# Shaping a nanobody against a DUF1249 protein

How can a nanobody cover a patch of aromatic and aliphatic side chains while also satisfying the serines and glutamates around it? That is the problem posed by this site on a DUF1249 domain-containing protein from Gammaproteobacteria. All structures and binding outcomes here are computational estimates, and none has been measured.

Target sequence: MNFSAAETTAKLQQRERSLFMRKLVRHNLTSLMGLYEENSSLLFRLIPEIRSLEVGSEQQLENPLPLILKIQEQSPYTTTLNLTHRFIGESGEEEEPSAKIRLYYDSDQAEVLSMSQGESLRSFLSLIKSGEENLDARWRLNLFLNHWLRYCLEQGYQF

Starting nanobody: EVQLQASGGGFVQPGGSLRLSCAASGYTVSTNIIGWFRQAPGKEREFVSAILPEGSGVTYYADSVKGRFTISRDNSKNTVYLQMNSLRAEDTATYYCAPNRNPFFVRPVAEYNYWGQGTQVTVSS

Backbone model:
Amino acid sequence: MNFSAAETTAKLQQRERSLFMRKLVRHNLTSLMGLYEENSSLLFRLIPEIRSLEVGSEQQLENPLPLILKIQEQSPYTTTLNLTHRFIGESGEEEEPSAKIRLYYDSDQAEVLSMSQGESLRSFLSLIKSGEENLDARWRLNLFLNHWLRYCLEQGYQF
Amino acid sequence: EVQLQASGGGFVQPGGSLRLSCAASGYTVSTNIIGWFRQAPGKEREFVSAILPEGSGVTYYADSVKGRFTISRDNSKNTVYLQMNSLRAEDTATYYCAPNRNPFFVRPVAEYNYWGQGTQVTVSS
């Protein structure tokens, strides 16, 4: 099916919005263990050299918004890192979302250890239907991470 | 091309009120994030307010307008409104509305695309 450039742009943007809502619904059925495994895979795509980065190192990607990676811990079987978006708001720099994440190399899993309580998380959770309110808090945070990492990859971030 | 068109600006005295309208074409306001921004001469475009999709119940305001401005939506008219009360000289700017396609970043101007013509608001005694 061939469309003009203007029609194609409008249809793609409409489709992107529809796909986001459908992806969110589909992921509501993903198990917590499935999220841990997917998030590990997404983190390796975002940070291919993750296991060789030095503790205390910090890297920043600029586009479309600053994304900051800080390595907090390295061991033979785990990495603990902080991933943070930063932007200039009305009142100065804002840092959200921000997550402390641990990867486990023996199981190929990643989990959120802590997450900033900011607008990004609140906005994301407001789109989950109220029947989903009973889902495990760990599940909610790791679902947020999953969608956040997919957003980062779609925007072309790579460390 | 999707456009959101801002209207309803004008001249008003300090303490007065205006209601701005954001009419959408090729775009459904009830299922998307819509934001209001403003730009004063010599300044960068800055966030004013945003409304999330129908059902979320979430709205956001810049600290400088919180308590004075109210964002709302009329889905039957496919229109978002910004009610501006207790207006001050520093509210003088061109006001724009624009869509945002993701829930992660509601405030950054870079996350908004498809800017229409703005509407001028001038607050002067």

Numbering is sequential along each chain, with no antibody scheme. Initially, binder F104 and F105 in CDR3 lie against the target's aromatic patch, CDR2 meets the helix carrying target S123, S126 and L127, and the framework reaches target E90 and E119. Every change is in the binder, and each candidate is compared with the parent sequence, the best design so far.

## Candidate 1

V58 in CDR2 grazes target S126, and A110 in CDR3 has no steady partner. What does V58T + A110S do?

Result: Predicted affinity is far lower, with no reliable pose. Both changes add hydroxyls, but the sparse original contacts do not explain the loss.

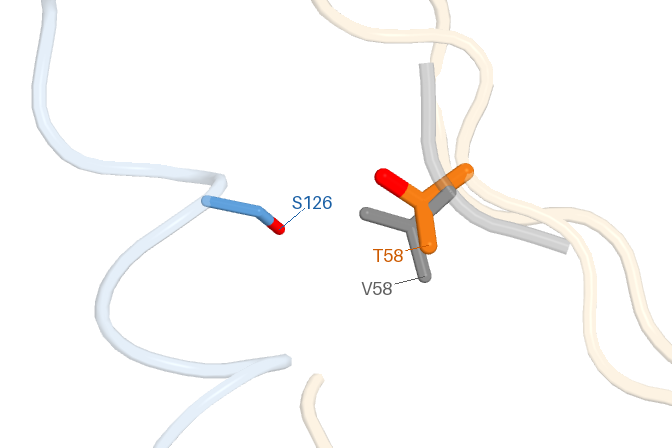
V58T near target S126, with the old side chain gray, the new one orange and target residues blue. Here and below, any dashes link polar atoms that lie close in one sampled model; a bond that most other predictions lack is treated as absent in the text.

## Candidate 2

Y27 in CDR1 brushes target R17, and V106 in CDR3 brushes target S123. How does Y27D + V106Y fare?

Result: Predicted affinity falls sharply, and no convincing complex forms. A tyrosine may be too bulky at 106, though Y27D could also contribute.

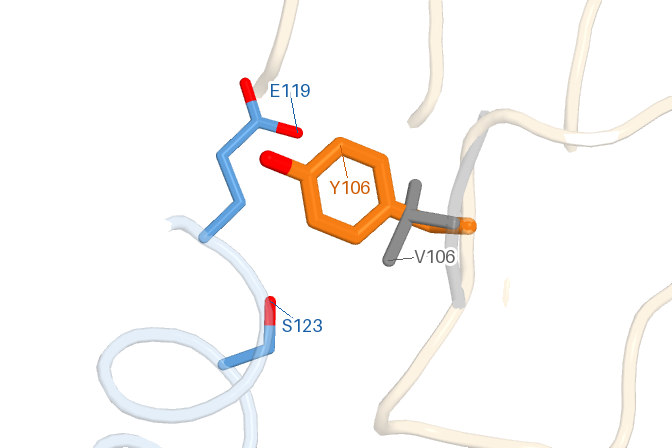
V106Y with target E119 and S123.

## Candidate 3

With V106 just reaching target S123 and A110 making no lasting contact, what follows from V106Y + A110T?

Result: Predicted affinity is much lower, again without a dependable pose. The recurrence casts suspicion on Y106, but neither change is isolated.

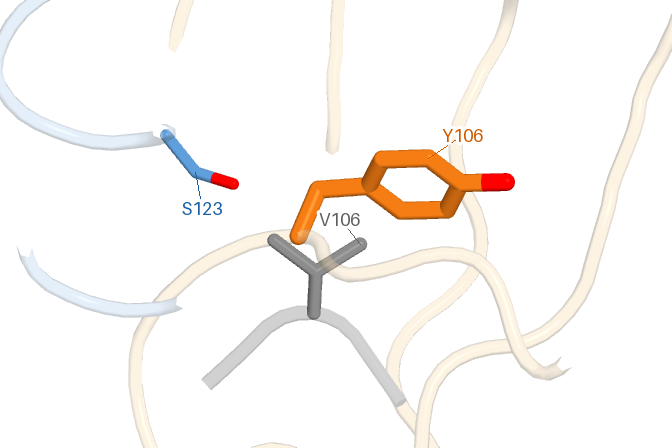
V106Y beside target S123.

## Candidate 4

G55 in CDR2 has no steady contact, while E111 in CDR3 hydrogen-bonds to target Y151. What is the effect of G55I + E111Q?

Result: Predicted affinity is higher, and this becomes the parent sequence. I55 packs against target L127, and Q111 keeps the hydrogen bond without a charge. The pose shifts, costing binder P103 its contact with target F20 and binder F104 its backbone bond to target S120. Added nonpolar burial or the removed charge may outweigh those losses.

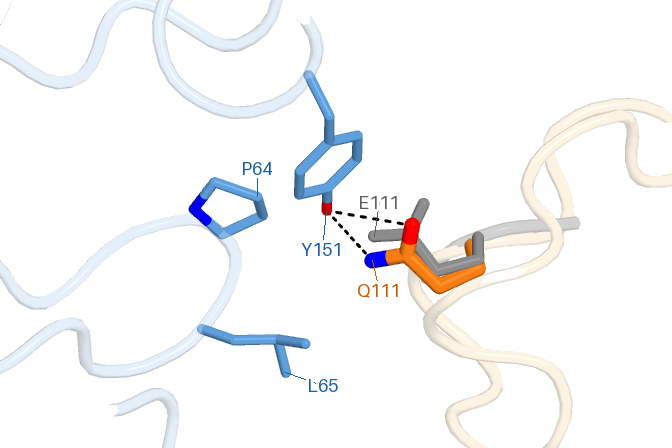
E111Q with target P64, L65 and Y151.

## Candidate 5

In CDR2, L52 rests on target S123 and P53 on target L127, while F105 spans target L65, H85, F87, P97 and Y151. How does L52R + P53L + F105M compare?

Result: Predicted affinity drops steeply. In a shifted pose, R52 meets L127, L53 loses contact, and M105 retains only H85 and Y151. Binder S56 also loses its hydrogen bond to target S126. Flexible methionine probably covers less than the ring, but CDR2 is disturbed too.

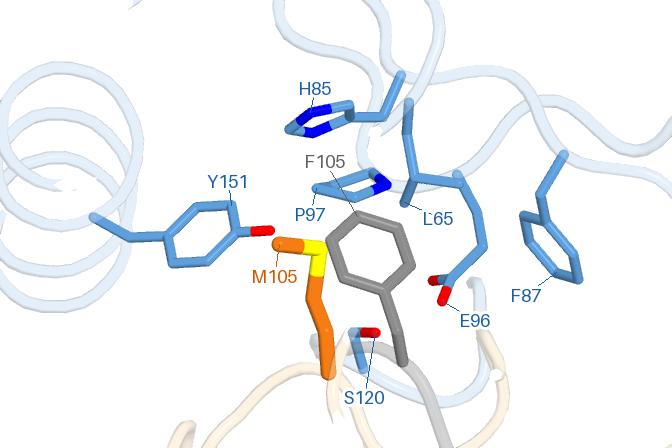
F105M among target L65, H85, F87, P97 and Y151.

## Candidate 6

N32 in CDR1 has no steady partner, and P103 in CDR3 lies on target F124 and L127. What happens with N32R + P103Y?

Result: Predicted affinity is essentially unchanged, so the parent sequence stays. R32 finds no partner, and Y103 packs on target F20, L24 and L127. Position 103 evidently accepts a larger residue, with gains and losses among its neighbours perhaps cancelling.

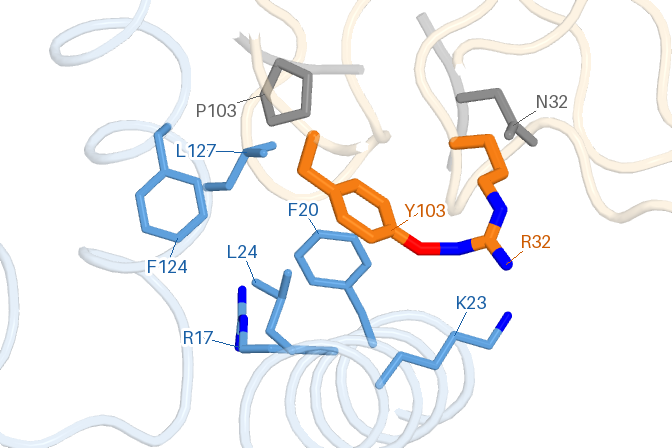
P103Y and N32R with target R17, F20, L24, F124 and L127.

## Candidate 7

S56 hydrogen-bonds to target S126, P103 contacts target F124 and L127, and R107 in CDR3 forms a salt bridge with target E119. Where does S56H + P103G + R107G lead?

Result: Predicted affinity is far lower, and the pose is unresolved. The glycines strip away packing and a charge pair and may loosen CDR3, while histidine may crowd S126.

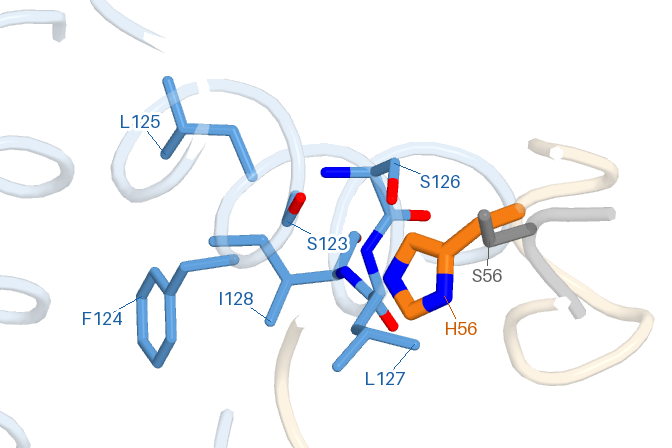
S56H with target S123, S126 and L127.

## Candidate 8

I55 packs on target L127, and Q111 hydrogen-bonds to target Y151. What comes of I55D + Q111A?

Result: Predicted affinity is lower. D55 only skims target M21, A111 makes no steady contact, and the bond from binder S56 to target S126 disappears. A carboxylate is probably a poor neighbour for leucine, and alanine's side chain cannot hydrogen-bond.

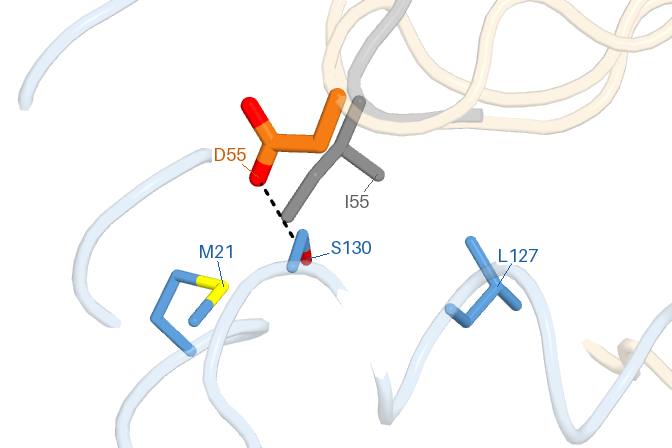
I55D with target M21, L127 and S130.

## Candidate 9

F104 nestles among target F124, F144, H147, W148 and Y151, and F105 covers the adjoining surface around target H85 and F87. What does F104G + F105P do?

Result: A large fall in predicted affinity follows. The binder docks differently, with P105 against target Y36, Y104, Q109 and E111 and G104 scarcely engaged. The paired rings appear to anchor the original pose.

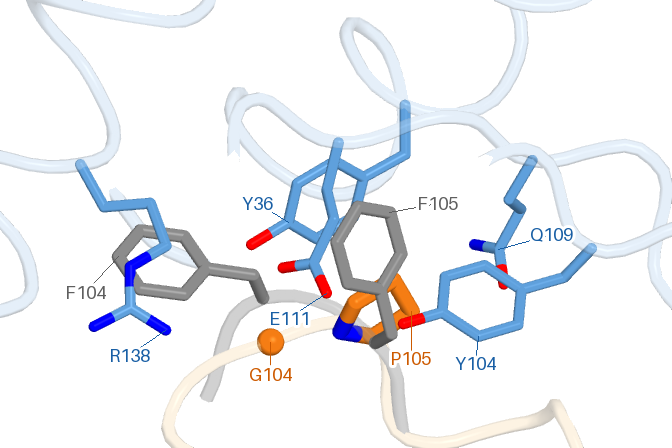
F105P and F104G with target Y36, Y104, Q109, E111 and R138.

## Candidate 10

Within CDR3, R101 now lacks a steady contact, P103 lies on target F124 and L127, and P108 on target L65 and F87. How does R101G + P103I + P108V fare?

Result: Predicted affinity rises, giving a new parent sequence. The pose shifts, and I103 packs on target F20, S120, S123 and F124, while G101 and V108 touch only lightly. Binder I55 gains target K129, and binder F104 leaves target F124. Branched isoleucine may fill this hollow better, though the credit cannot be divided among the changes.

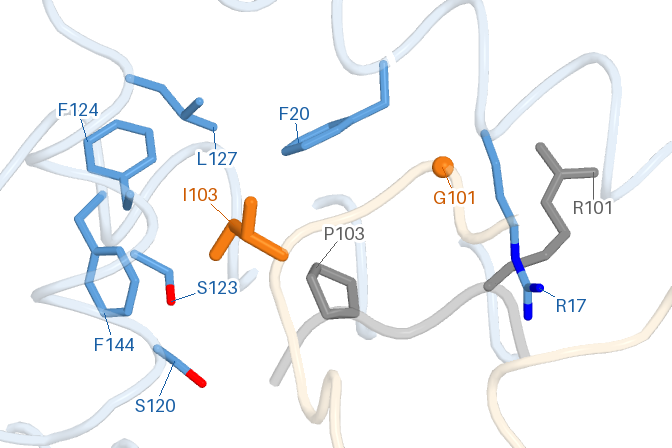
P103I and R101G with target R17, F20, S120, S123 and F124.

## Candidate 11

F105 still spans target L65, H85, F87, P97 and Y151, while Y114 in CDR3 has no steady contact. What follows from F105Q + Y114F?

Result: Predicted affinity is much lower. Q105 keeps only F87, F114 stays unengaged, and the shifted binder loses contacts with target E90 and K129. A polar amide likely substitutes poorly for a broad nonpolar ring.

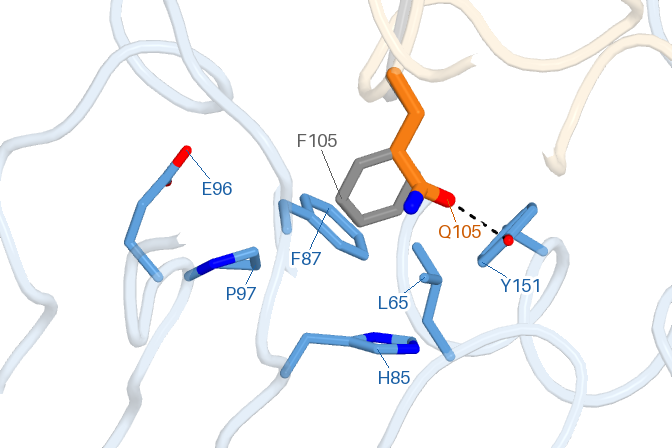
F105Q among target L65, H85, F87, P97 and Y151.

## Candidate 12

S56 bonds to target S126, F105 covers its patch around target H85, and Y112 in CDR3 has no lasting partner. How does S56Q + F105L + Y112F compare?

Result: Predicted affinity plunges, and no trustworthy pose emerges. Leucine keeps the nonpolar character but lacks the flat ring, and glutamine may be too long at 56. Either could be responsible.

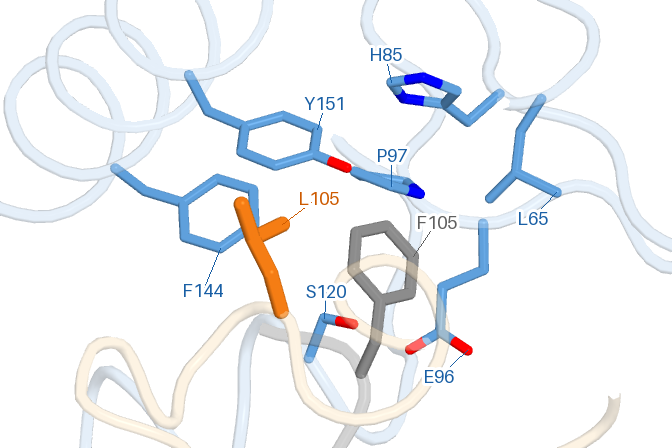
F105L with target L65, H85, P97 and Y151.

## Candidate 13

T31 in CDR1 grazes target M21, and N113 in CDR3 has no steady contact. What is the effect of T31N + N113D?

Result: Predicted affinity is higher, and both changes enter the parent sequence. N31 still just grazes M21 and D113 has no partner, so the contacts leave the gain unexplained.

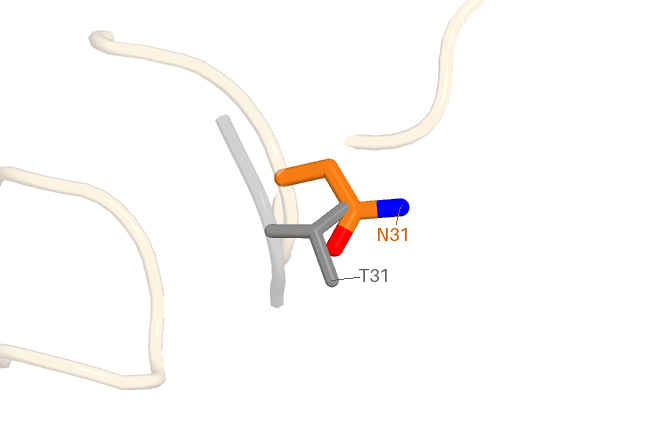
T31N, with no target residue close enough to be drawn.

## Candidate 14

V58 brushes target S126, I103 packs on target F20, S123, F124 and L127, and F104 on target F144, H147, W148 and Y151. What happens with V58K + I103R + F104R?

Result: Predicted affinity is far lower, with no credible docking. Burying adjacent arginines in a largely nonpolar site would probably mean shedding their water for little return.

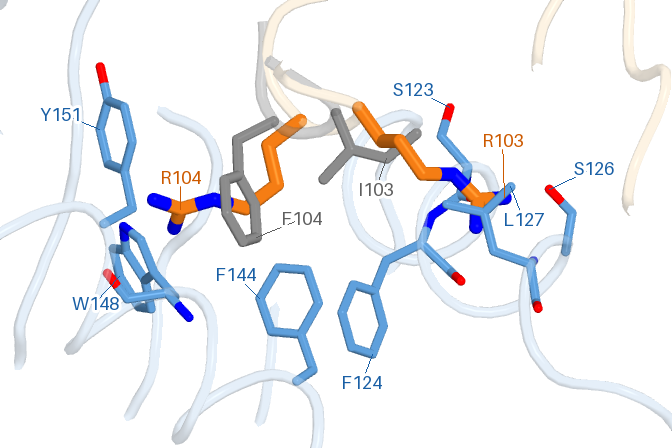
F104R and I103R with target F124, L127, F144, W148 and Y151.

## Candidate 15

I55 contacts target L127 and K129, G101 skims target R17, and Y114 has no steady partner. Where does I55Y + G101Y + Y114E lead?

Result: Predicted affinity declines. Y101 packs on R17 and E114 forms a salt bridge with it, but Y55 keeps only L127, and binder S56 loses its bond to target S126. The new contacts seemingly fail to offset the CDR2 losses.

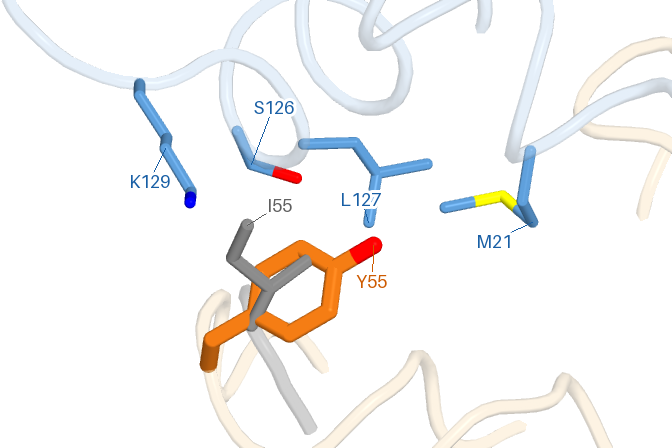
I55Y with target M21, S126, L127 and K129.

## Candidate 16

S56 hydrogen-bonds to target S126, and I103 sits against target F20, S123, F124 and L127. What comes of S56G + I103T?

Result: Predicted affinity is much lower. T103 keeps those partners and adds a backbone bond to S123, but G56 loses contact and binder I55 leaves target L127 and K129. This points toward a loosened CDR2, although threonine's polarity may also cost something.

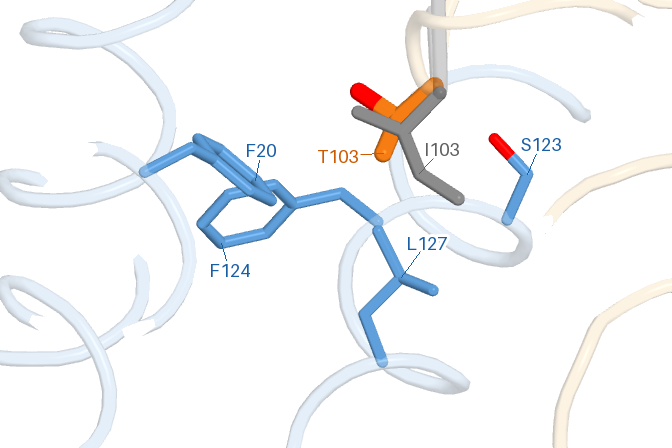
I103T with target F20, S123, F124 and L127.

## Candidate 17

Given S56's bond to target S126 and no steady contact for N100 in CDR3, what does S56K + N100Y do?

Result: Predicted affinity falls a long way. K56 hardly reaches S126, and Y100 finds no partner. Binder I55 loses target K129, and binder R107 loses a salt bridge to target E90. Lysine probably cannot reproduce serine's short-range bond.

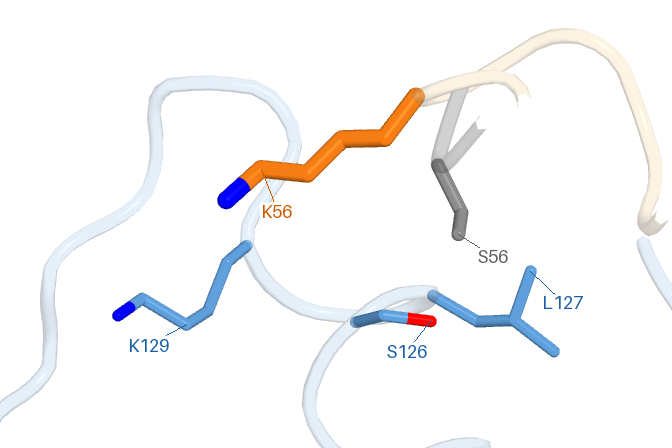
S56K with target S126, L127 and K129.

## Candidate 18

P99 in CDR3 has no steady contact, while F105 packs on target L65, H85, F87, P97 and Y151. How does P99K + F105Y fare?

Result: Predicted affinity is far lower. Y105 keeps those partners and adds a hydrogen bond to H85, while K99 stays unengaged. The pose shifts, breaking binder contacts with target K129, S123 and E90. The hydroxyl may displace the loop, or the lost proline may have supported it.

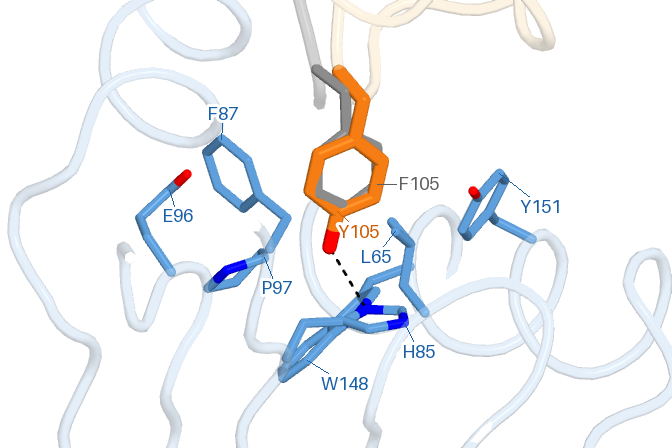
F105Y among target L65, H85, F87, P97 and Y151.

## The final design

Candidate 13 is the best overall, carrying T31N + G55I + R101G + P103I + P108V + E111Q + N113D. Its modelled interface is confident, and its predicted affinity is far higher than at the start.

Final nanobody: EVQLQASGGGFVQPGGSLRLSCAASGYTVSNNIIGWFRQAPGKEREFVSAILPEISGVTYYADSVKGRFTISRDNSKNTVYLQMNSLRAEDTATYYCAPNGNIFFVRVVAQYDYWGQGTQVTVSS

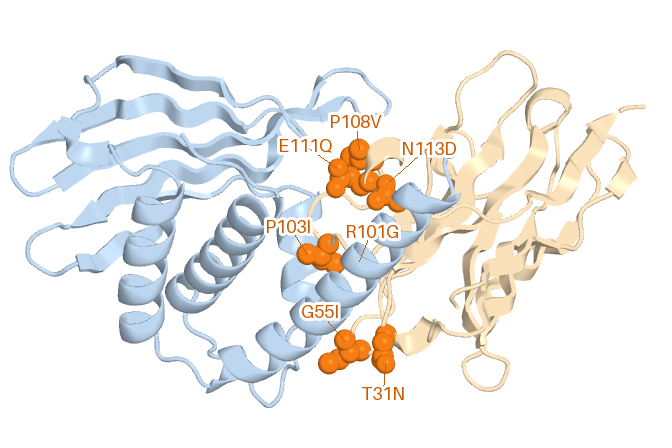
The final complex, with the target pale blue, the binder pale orange and side chains that differ from the start as orange spheres.

## What this target wants

Because the changes come in groups, these preferences are inferences. The predictions favor a nonpolar CDR3 core, with binder F104 against target F144, H147, W148 and Y151, and binder F105 across target L65, H85, F87, P97 and Y151. Every candidate replacing F105, even with tyrosine, has far lower predicted affinity. Beside these rings, isoleucine at 103 suits target F20, F124 and L127, though proline and tyrosine are tolerated.

In CDR2, the predictions favor isoleucine at 55 against target L127 and K129, and a small serine at 56 bonding to target S126. Around the rim, they favor keeping binder R107 paired with target E90 and E119, binder Y60 bonded to target S123, and a hydrogen-bonding side chain at 111 for target Y151.

They disfavor charge or glycine at 103 and 104, aspartate at 55, replacements for S56 and, tentatively, tyrosine at 106. An added hydrogen bond or salt bridge offers no assurance of higher predicted affinity when established contacts are lost with it.